# Side-chain substitutions in a minibinder against diadenosine tetraphosphate hydrolase

Target, diadenosine tetraphosphate hydrolase from *Cytobacillus horneckiae*: MRIIFENENWILSYGPINSQIAGYLYLEPKRHVEYWTELNDVELTAMGPIIKQVEAMLKDRLNIDRLYVVTISEAVRHLHLHLIPREEGGNVKGLPLIERALNPQERTTDSNTEAVNQLIQQLTLYMTKA

Starting binder, 73 residues: NRNGRVPVSEFTFDEQELFMHSARGMDVSLRKLEKIEESGEDVEIAELEQIYKDLRGAMKMFKDLIESLRRRQ

In silico complex, binder last:
Amino acid sequence: MRIIFENENWILSYGPINSQIAGYLYLEPKRHVEYWTELNDVELTAMGPIIKQVEAMLKDRLNIDRLYVVTISEAVRHLHLHLIPREEGGNVKGLPLIERALNPQERTTDSNTEAVNQLIQQLTLYMTKA
Amino acid sequence: NRNGRVPVSEFTFDEQELFMHSARGMDVSLRKLEKIEESGEDVEIAELEQIYKDLRGAMKMFKDLIESLRRRQ
Repeated sequence: MRIIFENENWILSYGPINSQIAGYLYLEPKRHVEYWTELNDVELTAMGPIIKQVEAMLKDRLNIDRLYVVTISEAVRHLHLHLIPREEGGNVKGLPLIERALNPQERTTDSNTEAVNQLIQQLTLYMTKA
Repeated sequence: NRNGRVPVSEFTFDEQELFMHSARGMDVSLRKLEKIEESGEDVEIAELEQIYKDLRGAMKMFKDLIESLRRRQ
């Protein structure tokens, strides 16, 4: 599990490799909270700029058309955002893409580890320059 | 698995998330404790109480992972 960016209140990390969705990321608070209503004003104010920057990064590096932001926490009782990029011209979008992200059925590619590591480095560099 | 062994590659999506987020919560809490020790400065008791709450949350997710793995043995 690799951290792409963090600040005082939030951690952005690379999401599940098995999803085969390049640029699928997690954003979560450092403090343990289960519900949106537990976030304080500092945490809430800091969240939006990170999401904006993530979309810009993914548009620049991965040619995405839009970023889906999903919070579904039935098993994991810690608030976290699934940041799911929808590729420009991709063959899957909308609810089917969200289901694929949250219930992956496909294996990774043979070169997935090295390619994922290189992508993580590129995204990390982008986030530190902004 | 009869030996109580489970390949990590066979974790369900929920189990993988429980594993990842529990580990992250423990790591964040450990790093905060290390910074407190390294600084040598006074610490607010409320900060320690929050770290404790954070660790309890992480440990709950870890326990839920273990229970999930046991249920499908």

The site combined target strand residues, including Ile11, Tyr26 and Glu28, with surrounding loops and a helical patch at Leu102. The binder's first helix ran from target Leu102 and Pro104 across Tyr26 and Val76 to Glu6. Its second helix met target Arg31, His32 and His78. All structures and binding effects described here were predicted by computation, and none was measured.

Each candidate was made from the template, meaning the best design at that point.

## Met20→Glu + Lys60→Arg

Binder Met20 rested against target Met1 and Tyr26, while binder Lys60 had no lasting contact. Modeled together, the substitutions appeared to enhance binding, and both entered the template. Glu20 only grazed target Met1 and Ile17, and Arg60 lay against target Arg77 despite their like charges. These contacts did not explain the gain, and neither substitution was tested alone.

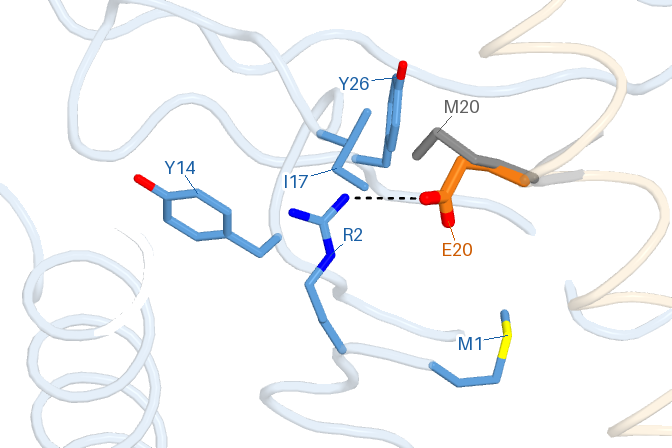
Met20→Glu, with the old side chain in gray, the new one in orange, and target residues including Met1, Arg2 and Tyr26 in blue. The close-ups each come from a single predicted structure, whose polar contacts are dashed; a bond that most other predictions lack is treated as absent in the text.

## Phe13→Tyr + Glu17→Leu

Binder Phe13 nestled against target Pro16, Leu102 and Pro104, and binder Glu17 hydrogen-bonded to target Tyr26 and His80. Compared with the template, this candidate showed a loss of predicted affinity. Tyr13 kept the packing and added hydrogen bonds to target Tyr24 and the Ala101 backbone. Leu17 touched target Tyr26 and Val76 but could not hydrogen-bond, which may have outweighed anything the tyrosine offered.

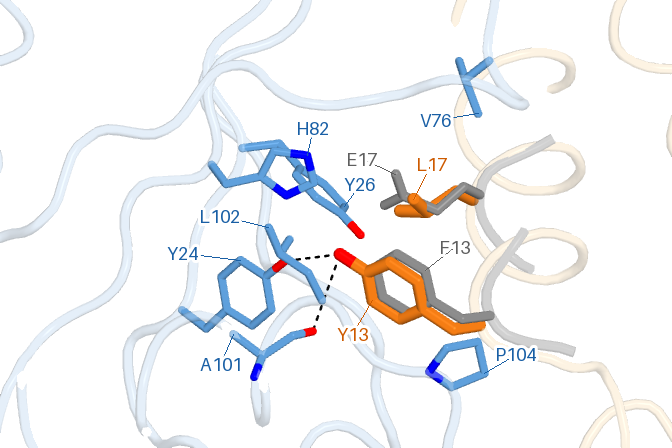
Phe13→Tyr + Glu17→Leu, with target Tyr24, Tyr26, Val76 and Ala101.

## Phe13→Leu

This substitution removed the binder ring that sat against target Pro16, Leu102 and Pro104. Its computed effect on binding was strongly unfavorable. Leu13 reached the same residues, which suggested that a smaller, branched side chain could not match the fit of a flat aromatic face against prolines.

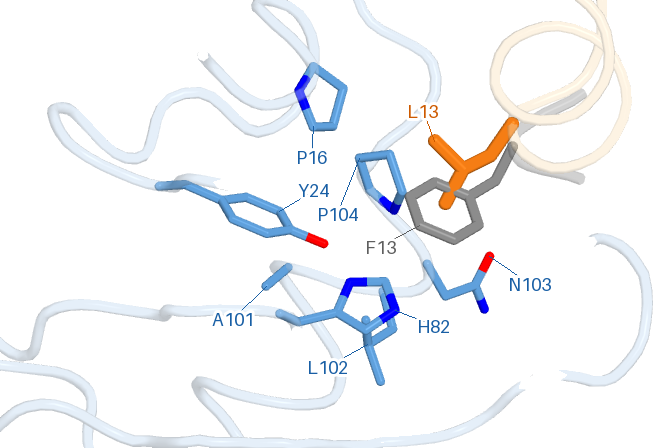
Phe13→Leu, with target Pro16, Leu102 and Pro104.

## Phe13→Leu + Glu17→Met

Binder Phe13 occupied the target's proline patch, and binder Glu17 bonded to target Tyr26 and His80. This variant was predicted to be a far weaker binder than the template. Neither new side chain could be placed reliably, so no contacts were available to explain the loss.

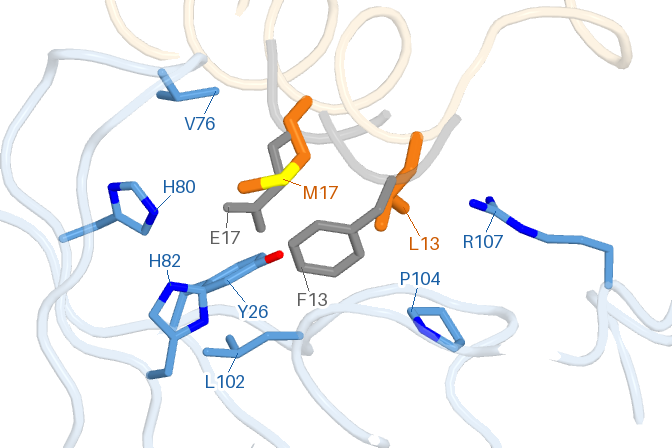
Phe13→Leu + Glu17→Met, with target Tyr26, His80, Leu102 and Pro104.

## Ala23→Phe

Binder Ala23 touched target Met1. When phenylalanine was modeled there, binding appeared essentially unaffected, and alanine stayed. The ring found no partner beyond Met1, so its extra bulk probably added little useful packing.

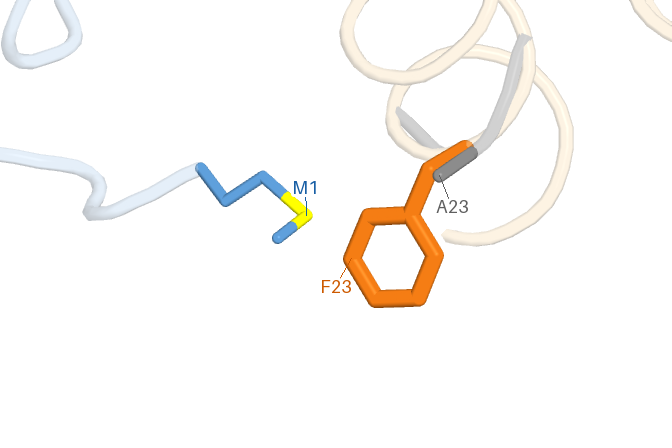
Ala23→Phe, with target Met1.

## Arg60→Trp

Binder Arg60 lay against the similarly charged target Arg77. Relative to the template, the candidate showed about the same predicted affinity and was not kept. Trp60 just brushed target Glu34 and Arg77, while binder Asp64 gained a salt bridge to that arginine. Better charge pairing may have been offset by looser packing.

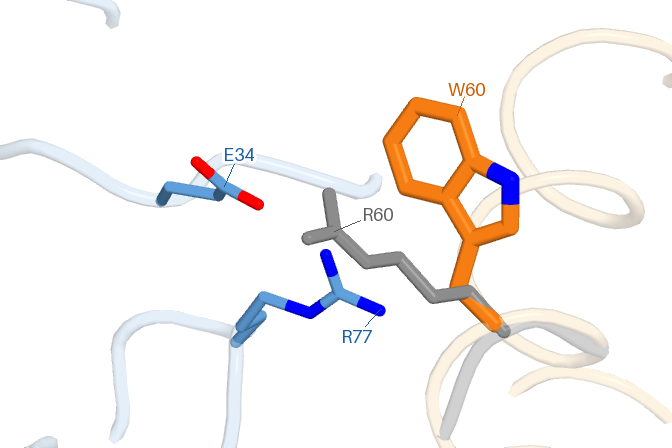
Arg60→Trp, with target Glu34 and Arg77.

## Phe13→Leu + Gln50→Glu

Binder Phe13 contacted target Pro16, Leu102 and Pro104, and binder Gln50 leaned on target Arg31. The pair's predicted effect was unfavorable. Leu13 lost target Pro104, and Glu50 stayed against target Arg31. The loss was smaller than with Phe13→Leu alone, so a negative charge near that arginine may have compensated in part, although no salt bridge appeared.

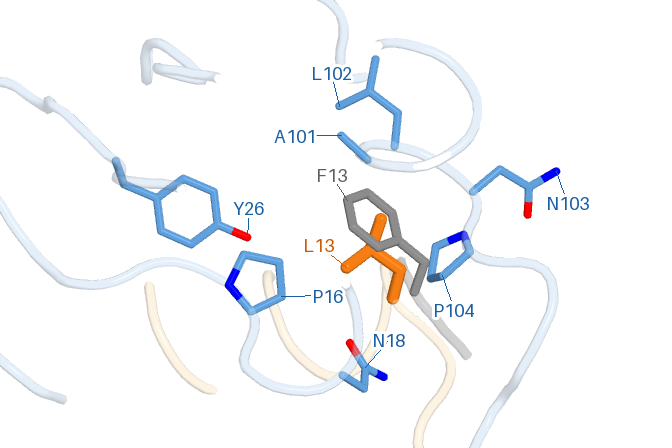
Phe13→Leu from this pair, with target Pro16, Leu102 and Pro104.

## Glu17→Met

Binder Glu17 formed hydrogen bonds with target Tyr26 and His80. The methionine variant was computed to be a weaker binder than the template. Met17 spread across target Tyr26, Val76, His80 and His82 without those bonds. Broader nonpolar contact was apparently a poor exchange for a carboxylate among these polar groups.

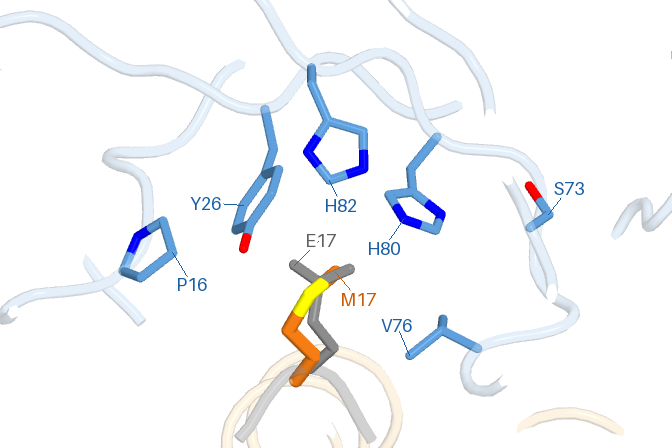
Glu17→Met, with target Tyr26, Val76, His80 and His82.

## Ala58→Phe

Ala58, on the binder's second helix, made no persistent contact with the target. Modeling phenylalanine there appeared to enhance binding, and the candidate became the template. Phe58 lay against target His32 and His78, probably because its ring could span a gap that a methyl group left open. Elsewhere, binder Val28 gained contact with target Ile11, and binder Arg24 lost its packing against target Glu28.

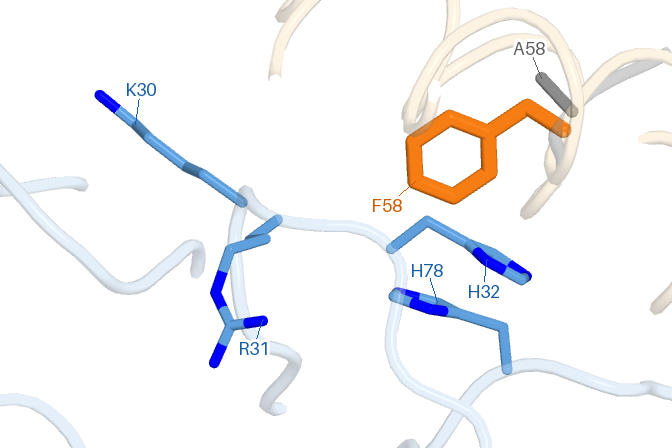
Ala58→Phe, with target His32 and His78.

## Phe13→Leu + His21→Asn

Binder Phe13 covered the target's proline patch, while binder His21 sat among target Tyr26, Val76 and His80 and hydrogen-bonded to target Glu28. Against the template, this candidate showed a large loss of predicted affinity. Leu13 shifted to target Asn103 and Pro104, Asn21 touched target Val76 and His78, and binder Glu17 lost its hold on target Tyr26. Removing both rings may have unseated the first helix, though the share owed to Asn21 was not isolated.

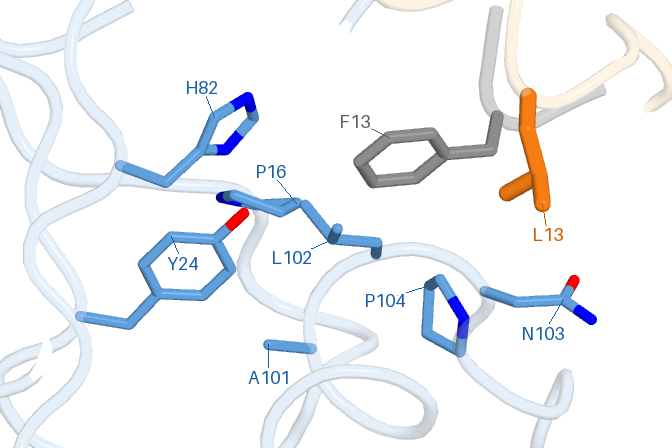
Phe13→Leu from this pair, with target Pro16, Asn103 and Pro104.

## His21→Phe

Binder His21 was bordered by target Tyr26, Val76 and His80, with a hydrogen bond to target Glu28. The substitution's computed effect was favorable, and it was carried forward. Phe21 packed against all of these residues, and binder Arg24 gained contact with target Ile3 and a hydrogen bond to the target Met1 backbone. The larger, nonpolar ring probably filled the space well enough to outweigh the hydrogen bonds lost, including those from position 21 to target Glu28 and from binder Glu17 to target His80.

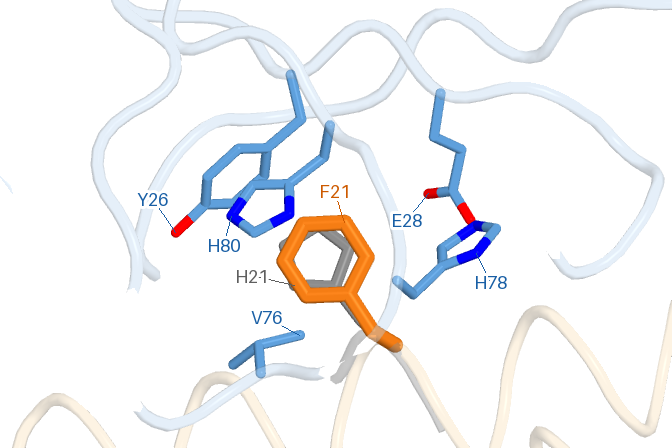
His21→Phe, with target Tyr26, Glu28, Val76 and His80.

## Asp54→Glu

Binder Asp54 lay against target Arg31 and His32 and hydrogen-bonded to the His32 backbone. The glutamate variant was predicted to bind more weakly than the template. Glu54 kept the packing but lost the bond, and binder Gln50 lost contact with target Arg31. Since the charge was unchanged, the extra methylene likely carried the carboxylate out of position.

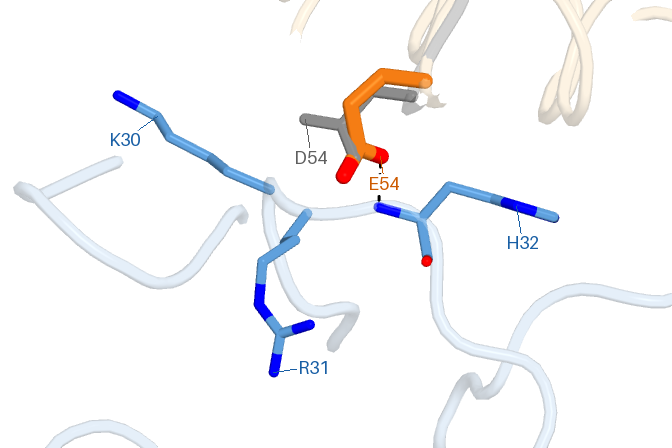
Asp54→Glu, with target Lys30, Arg31 and His32.

## Glu17→Ile

In this template, binder Glu17 both touched and hydrogen-bonded to target Tyr26. Isoleucine, as modeled, appeared to impair binding. Ile17 reached only target Val76, suggesting that a short, branched hydrocarbon lacked both the reach and the polarity to engage the tyrosine.

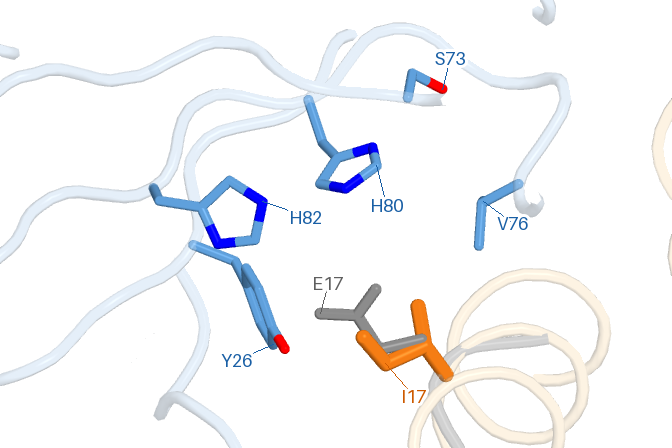
Glu17→Ile, with target Tyr26, Val76 and His80.

## Phe11→Gln + Val28→Gln

Phe11, in a binder loop, skimmed target Arg107, and binder Val28 rested on target Ile11 and Lys30. Compared with the template, the candidate lost predicted affinity. Gln11 had no stable partner, while Gln28 kept target Ile11, left Lys30 and hydrogen-bonded to Glu6. Binder Arg24 also lost its bond to the target Met1 backbone. Reduced nonpolar contact was a plausible cause, but it could not be assigned to either substitution.

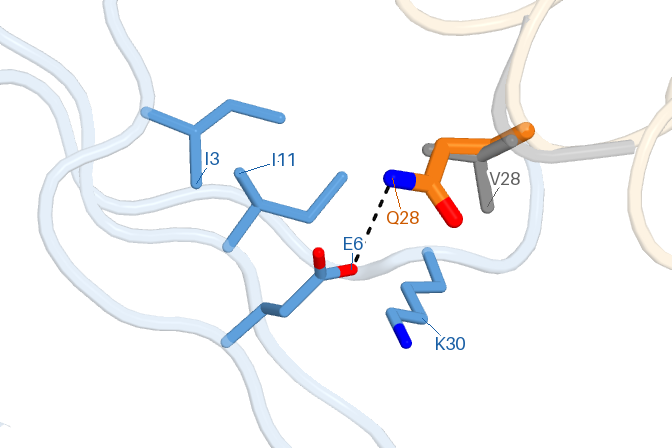
Val28→Gln, with target Glu6, Ile11 and Lys30.

## Glu17→Leu

Binder Glu17, the hydrogen-bond partner of target Tyr26, was this time changed to leucine on its own. The predicted effect was unfavorable. Leu17 touched target Tyr26 and Val76, and binder Arg24 lost its bond to the target Met1 backbone. As with methionine and isoleucine, the missing polar bond to the tyrosine was the likely cost.

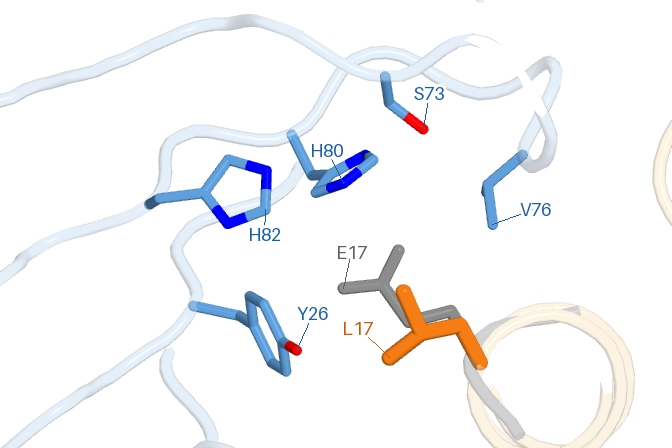
Glu17→Leu, with target Tyr26, Val76 and His80.

## Phe21→Ser

Binder Phe21 filled the space among target Tyr26, Glu28, Val76 and His80. The serine variant was computed to be a weaker binder than the template. Ser21 hydrogen-bonded to target Glu28 but gave up the ring's packing. Binder Glu20 also lost a salt bridge to target Arg2, and binder Arg24 let go of target Met1 and Ile3. Filling this space seemed to matter more than bonding to the glutamate.

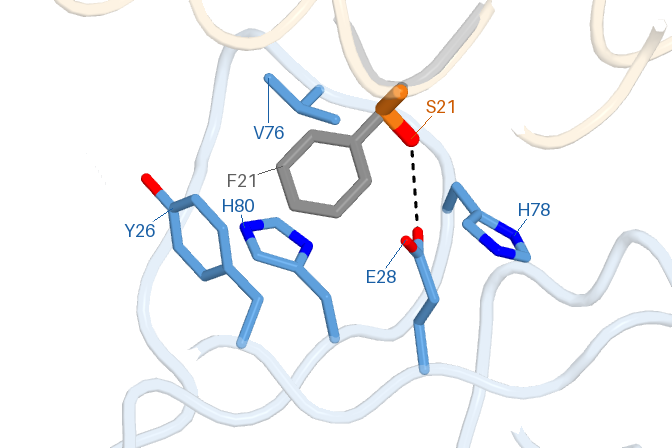
Phe21→Ser, with target Tyr26, Glu28, Val76 and His80.

## Asp27→Glu

Binder Asp27 made only glancing contact with target Met1. The modeled substitution appeared to leave binding about the same and was not adopted. Glu27 settled against Met1, while binder Arg31 came close to the like-charged target Lys30. These changes may have canceled, or both may have been minor.

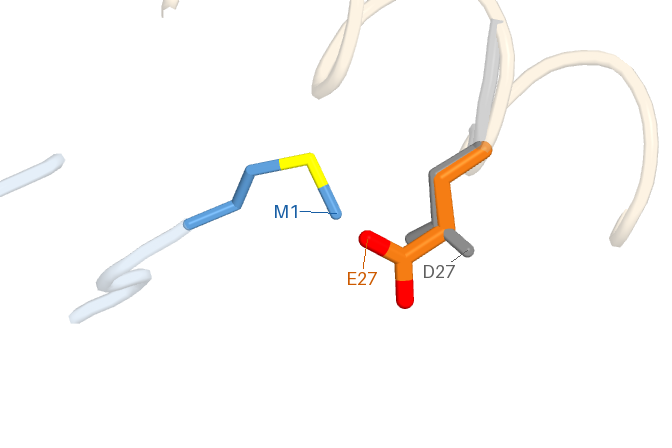
Asp27→Glu, with target Met1.

## Met20→Glu + His21→Phe + Ala58→Phe + Lys60→Arg

The best design overall was the template left by His21→Phe: NRNGRVPVSEFTFDEQELFEFSARGMDVSLRKLEKIEESGEDVEIAELEQIYKDLRGFMRMFKDLIESLRRRQ

It was predicted to bind far better than the starting design, and its interface was modeled with confidence.

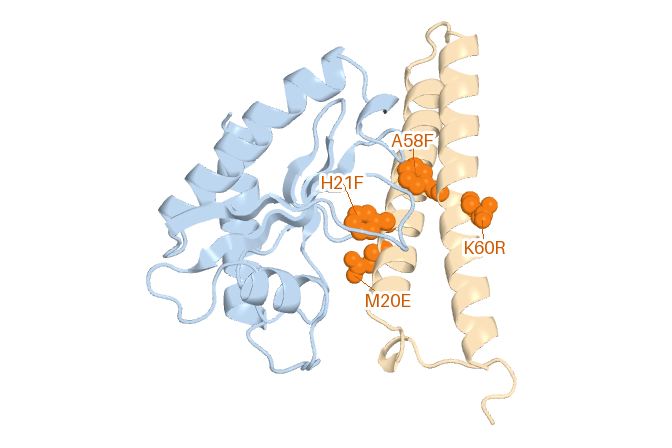
The final complex, with the target in pale blue, the binder in pale orange, and side chains that differ from the start as orange spheres.

## What this target wants from a binder

On the binder's first helix, the predictions favored a polar residue flanked by aromatic ones: Phe13 against target Pro16, Leu102 and Pro104, Glu17 hydrogen-bonded to target Tyr26, and Phe21 among target Tyr26, Val76 and His80. On the second helix, they favored a short carboxylate at position 54 for the target His32 backbone, and an aromatic ring at 58 for target His32 and His78.

The final model also held salt bridges from binder Glu20, Arg24 and Arg31 to target Arg2, Glu28 and Glu6, respectively, and binder Val28 lay against target Ile11. None of these was tested alone. Larger side chains at binder positions 23, 27 and 60 made little predicted difference.

The predictions argued against leucine at binder position 13, nonpolar residues at 17, a small polar residue at 21 and a longer acid at 54. They favored adding nonpolar bulk where it appeared to fill space, while preserving the hydrogen bonds to target Tyr26 and His32.